The target is an invasion associated locus B family protein, with this sequence: MFARKFAPALVFVAFGAGIAHAEVPVRIDQFDHWGAYSYKSGDSVSCYVLSRPVSQQPATVDHGDNFFIVSRLSPGDKLVPEAAMGYDLKDGAQMTAAVGDKTFPMFTKDRHGWVRDETQEPSMISAMKGGAQLELQATSKRGTATSYSYSLSGITAALKRIETCR

We start from a 64-residue minibinder: MNKFSEFQLKRLKLKFFIAMELGSDDYADYLKDLLSKAGYDVSTLSPDMSAEEIDEFFEELAKQ

In silico complex, binder last:
């Protein structure tokens, strides 16, 4: 019998690179600033692409964990763009996403934002595929104006990758 | 209390998996708080659970 008992730290250590777990979602691939992911839930497969901001303003505050998601819950479902913030948003405050000269007002609740007019979601996704950066503007619950820049480099490839997510 | 629809629960599960992928304990705790405020028992939900255990947790919530 080996001194495996001293290795409890080994089993749970920094090697959390996912080789020792049955973790879902599975990262399919990384396309520059956008990761593509899938997970199986019951009889369906959900897929999404995910990025974190390349810049956050004001630089002097703790923004928490912020990210932007484009997801579909099942094959054939629409793609849903969504912002996730590391803080509570101000009730009634407007969040806006801009790609180039196109602007998309966002509905907000708690820490999340979605395209206010859901019929414009395909237009936002098309703009993201054709643009270099997405600029997000928000207001925290305390009234702090915040802004985020997301690189769109890789999003077209990431979105194409999840089209084959079966 | 305002229970979530089946569609909303599926989206919350997806976001919980994202919290695990990002290693964001704060986001995971926020999602648990949302579920708790809606009246769900979240005492067993943890980012240390397997994906299968998390699937089962959310399936049990949907039965309410």

Every structure and change in binding here is computed, not measured at the bench.

Should the binder carry F17Y+A51E, its predicted affinity falls steeply. In the starting design, F17 on helix 1 rests against the target's P25 and Y39, and A51 on helix 3 meets the target's V24. The mutant has no reliable bound arrangement. A hydroxyl and a charge may both suit these largely nonpolar contacts poorly, but we cannot separate their effects.

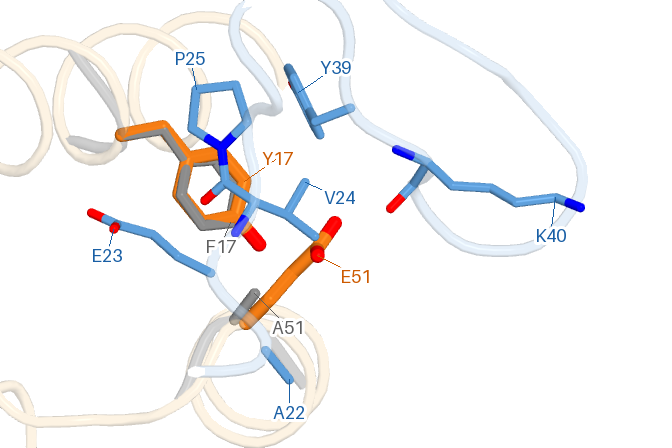
F17Y+A51E is overlaid on the earlier pose near target V24, P25 and Y39, with old side chains gray, new ones orange and target residues blue. Each close-up shows one of several predicted models, with close polar atoms joined by dashes; only those that persist from model to model count as bonds in the text.

Carrying I18P, the modelled complex appears far less stable than with the current lead, still our starting design. The binder's I18, on helix 1, sits in a hydrophobic patch formed by target strand residues Y48, L50, F67 and I69. Proline probably both distorts the helix and covers less of that patch.

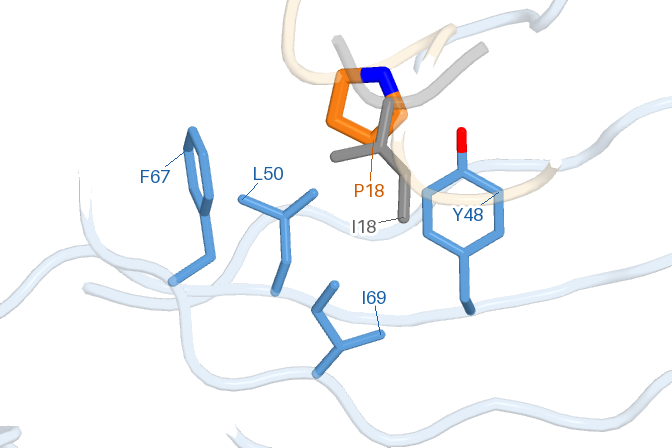
I18P is shown with target Y48, L50, F67 and I69.

With F17H in place, predicted binding is much weaker, and the binder's placement becomes uncertain. Histidine keeps a ring but is smaller and more polar, so it may be a poorer partner for the target's P25 and Y39.

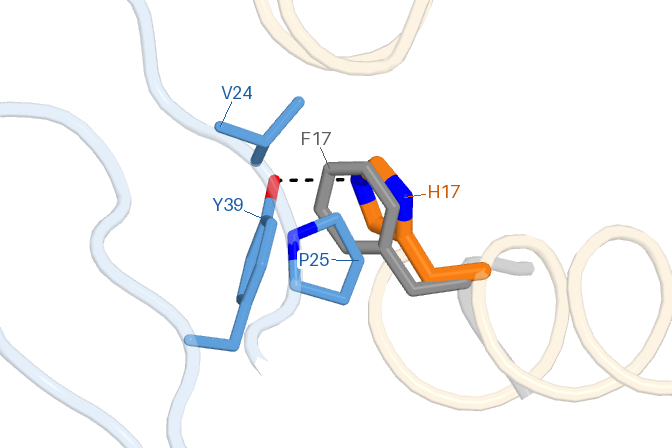
F17H appears beside target V24, P25 and Y39.

Should the binder carry I18L, its computed affinity drops sharply. Leucine matches isoleucine in size and greasiness, yet no convincing fit to the target emerges. The branch point has moved by one carbon, which suggests that the patch around target F67 and I69 is sensitive to shape.

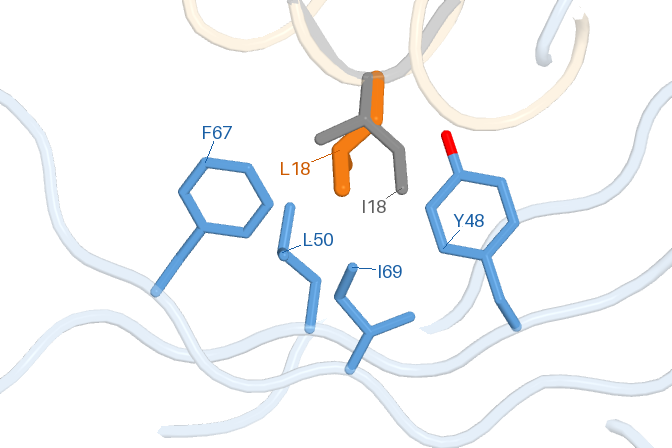
I18L is superimposed on the earlier pose among target Y48, L50, F67 and I69.

Carrying L22Y+Y27F, the complex is predicted to be far less stable. In the lead, L22 touches target L50 and F67, while Y27 on helix 2 lies against target F67 and H112 and hydrogen-bonds to that histidine. One mutation adds bulk and a hydroxyl, and the other removes a hydroxyl. Either could be responsible, and there is no dependable structure to consult.

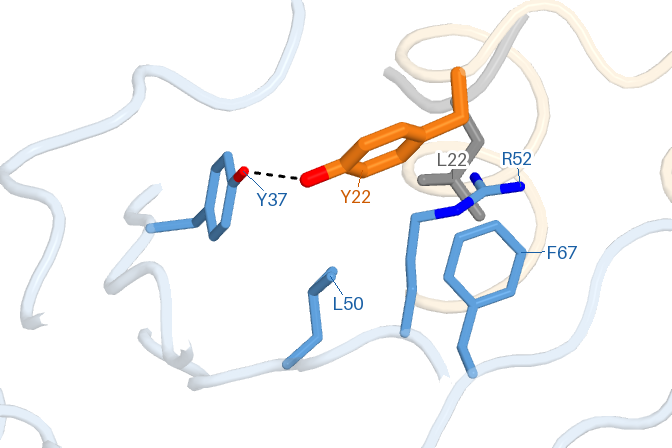
L22Y is drawn with target Y37, L50, R52 and F67.

With F17Y+Y30F in place, modelled binding is weaker than for the current lead. The binder's Y30, on helix 2, leans on target D110, R111 and H112 and hydrogen-bonds to the R111 backbone. Phenylalanine cannot make that bond, but with position 17 also changed and the docking uncertain, the cause stays open.

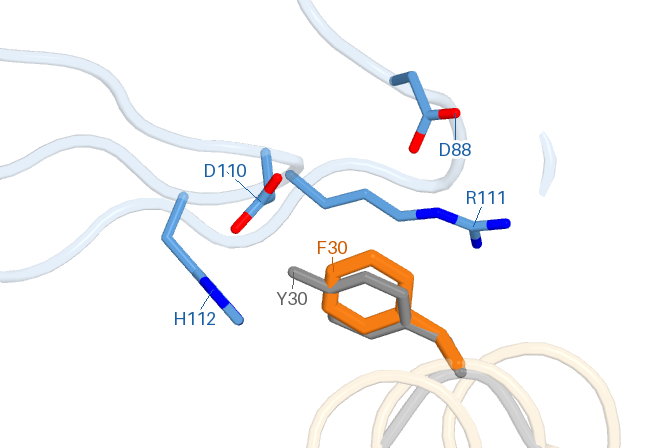
Y30F is laid onto the earlier pose beside target D110, R111 and H112.

Should the binder carry K10P+F17R, its expected affinity plunges, and no clear binding mode remains. K10 on helix 1 normally touches target L73. Proline could disrupt that helix, while arginine puts a charge where a ring met target P25 and Y39.

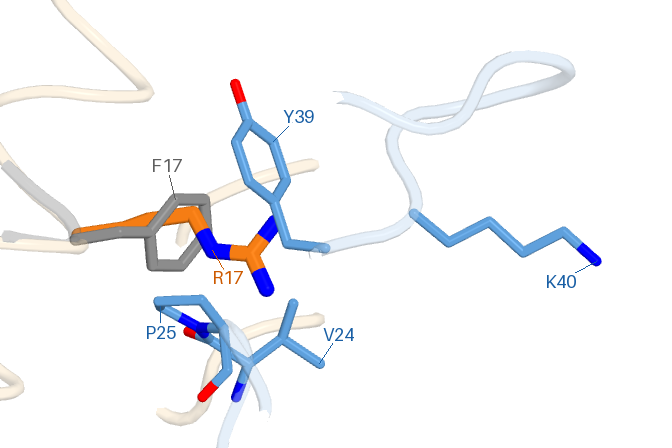
F17R is overlaid on the earlier pose near target P25 and Y39.

Carrying Y27D, the computed complex looks much less stable, with no trustworthy geometry. Aspartate is short and charged, and presumably cannot replace the tyrosine ring against target F67 and H112.

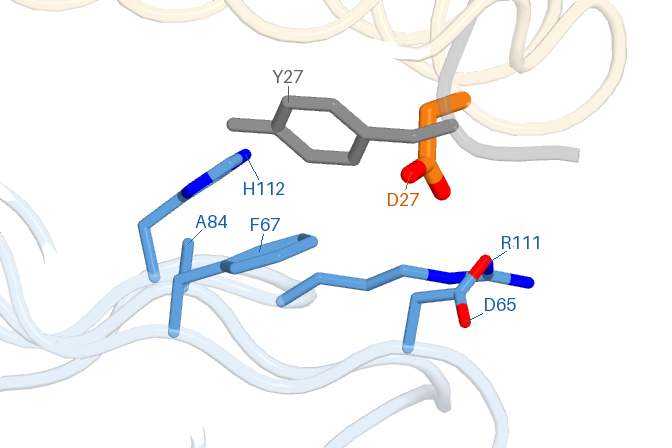
Y27D is shown near target D65, F67 and H112.

With K15L in place, predicted binding is far stronger. On helix 1, the lysine formed a salt bridge with target E82 and touched target H112. Leucine gives up the bridge, keeps the histidine contact and reaches target F67. Nonpolar packing seems to be worth more here than a charge pair, which must pay to shed water.

Elsewhere, binder K10 and Y30 gain hydrogen bonds to target S74 and H112 respectively, and binder R11 trades target L73 for W114. This mutant becomes the current lead.

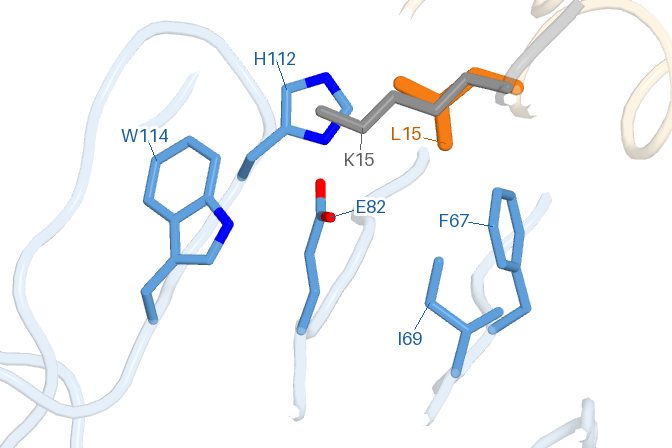
K15L appears with target F67, E82, H112 and W114.

Should this new lead carry Y27D, its predicted affinity falls a long way. Y27 still lies against target F67 and H112 in the lead, and the mutant again cannot be placed reliably. Leucine at 15 apparently does not compensate.

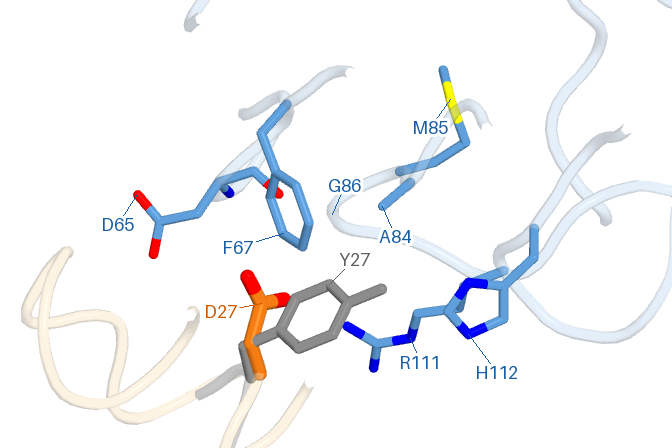
Y27D is superimposed on the earlier pose near target D65, F67 and H112.

Carrying K13M+Y30H, the modelled complex appears far less stable. On helix 1, methionine keeps the lysine's contact with target Y39 but loses its hydrogen bonds to target Y39 and S41. Histidine at 30 touches only target R111, giving up D110, H112 and both of the tyrosine's hydrogen bonds. Either set of losses could account for the drop.

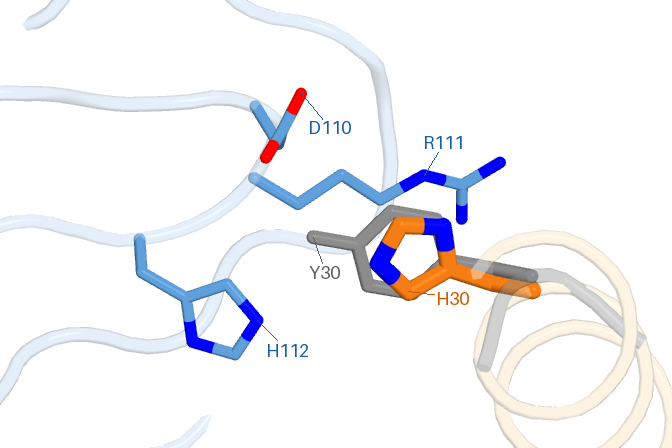
Y30H is drawn beside target D110, R111 and H112.

With E6K+L14M in place, computed binding is stronger than for the current lead. Both positions are on helix 1, where neither residue at 6 makes lasting contact with the target. L14 touched target Y48 and L73, and the longer, flexible methionine adds Y39, I69 and S71. That reach is a plausible explanation, although no mutant isolates it.

Meanwhile, binder K10 gains a backbone hydrogen bond with target Y39, and binder R11 regains target L73. Binder Y27 stops packing against target H112, and binder D55 loses a hydrogen bond to target Y39. Both mutations are carried forward.

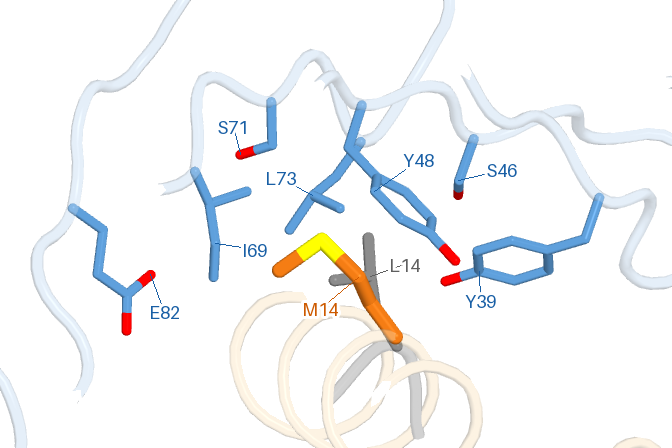
L14M is shown among target Y39, Y48, I69, S71 and L73.

Should the binder carry I18M, its expected affinity drops steeply. Methionine retains target L50, F67 and I69 but loses Y48. The binder's M14 also loses target I69, and its E59 loses a hydrogen bond to target S41. Like I18L, this suggests that isoleucine's particular shape matters.

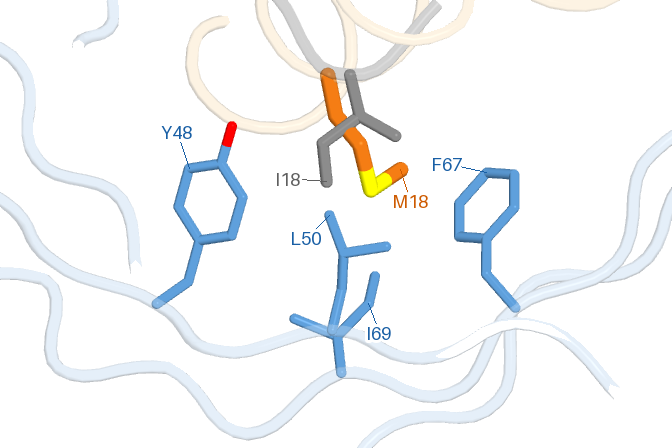
I18M appears with target Y48, L50, F67 and I69.

Carrying F17K+E59F, the complex is predicted to be much less stable. In the lead, F17 rests on target Y39, and E59 on helix 3 hydrogen-bonds to target S41. The mutant removes both that ring and that acceptor, and its placement is too uncertain to say more.

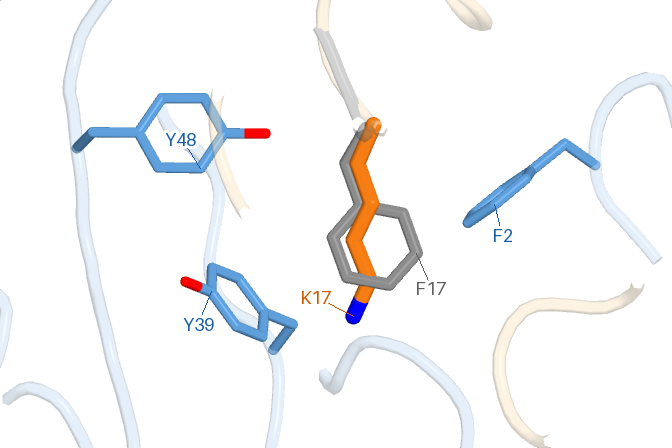
F17K is laid onto the earlier pose near target F2, Y39 and Y48.

With F17R+E52F in place, modelled binding is far weaker. Arginine touches target P25 and hydrogen-bonds to the backbone of target E23, but leaves Y39. On helix 3, E52 only grazed target A22 and E23, and phenylalanine there finds no consistent partner. Losing the aromatic contact at 17 may be the larger cost.

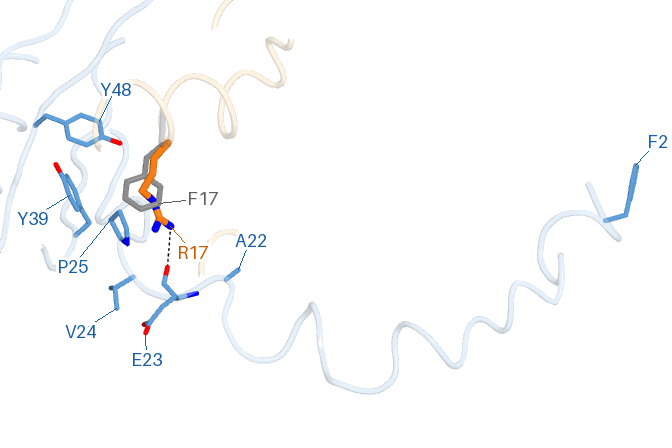
F17R is drawn with target E23, P25 and Y39.

Should the binder carry L22F, its predicted affinity rises. At the end of helix 1, the lead's leucine touches target R52 and F67. Phenylalanine keeps both and adds L50, probably covering the hydrophobic patch more fully. The gain comes despite lost hydrogen bonds from binder R11 and K13 to target H112 and S41 respectively, and lost packing of binder Y27 on target F67. This mutation is kept.

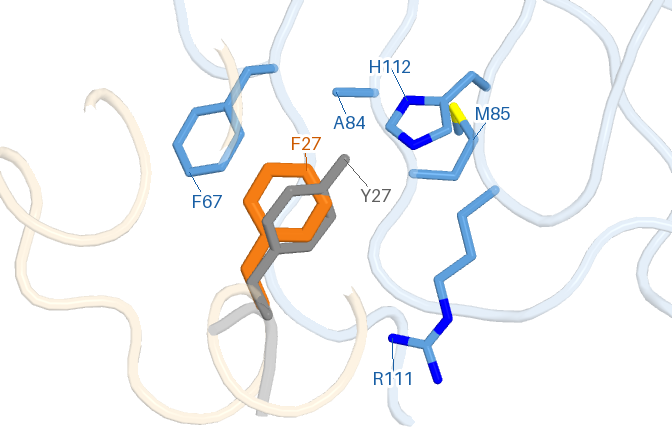
Y27F is shown with target F67, R111 and H112.

Carrying F17K+Y27F, a mutant made just before L22F, the computed complex appears far less stable than with the lead of that stage, and has no reliable geometry. Lysine removes the binder's ring from target Y39, while phenylalanine at 27 removes the hydroxyl bonded to target H112. We cannot apportion the loss, and neither mutation is kept.

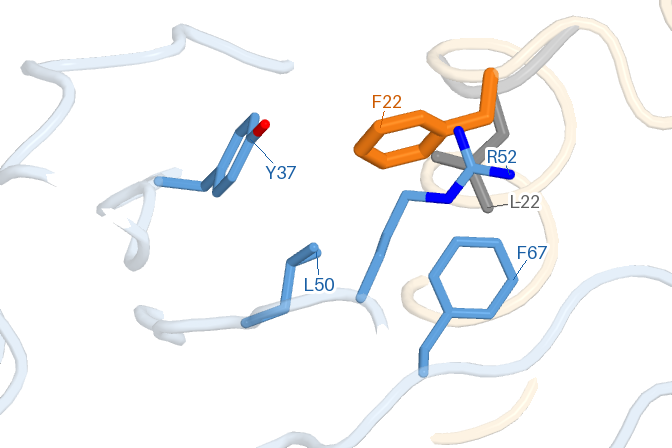
L22F is shown with target Y37, L50, R52 and F67.

The best design overall is E6K+L14M+K15L+L22F, with a confidently modelled interface and far stronger predicted binding than the start: MNKFSKFQLKRLKMLFFIAMEFGSDDYADYLKDLLSKAGYDVSTLSPDMSAEEIDEFFEELAKQ

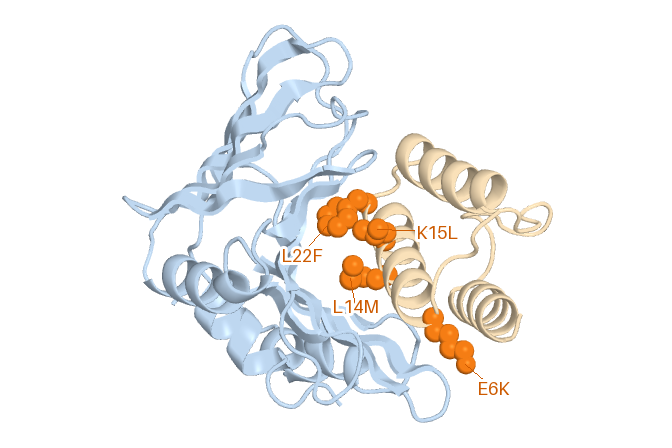
The whole complex shows the target in pale blue, the binder in pale orange and the mutated side chains as orange spheres.

So what does this target want? The predictions favor a helix that presents a closely fitted hydrophobic face to its strands. Isoleucine at binder position 18 covers target Y48, L50, F67 and I69, flanked by leucine at 15, phenylalanine at 22 and, probably, a flexible methionine at 14. Phenylalanine at 17 meets target P25 and Y39, and every mutant replacing it is predicted to bind worse.

Around that core, the favored design keeps tyrosine at 30 hydrogen-bonded to target R111 and H112, and salt bridges from binder R11 and D26 to target E82 and R111, though neither bridge is tested directly. It also retains tyrosine at 27, although the final contacts do not explain that preference. The predictions argue against proline in the binding helix, aspartate at 27, more polar residues at 17, and even conservative replacements at 18.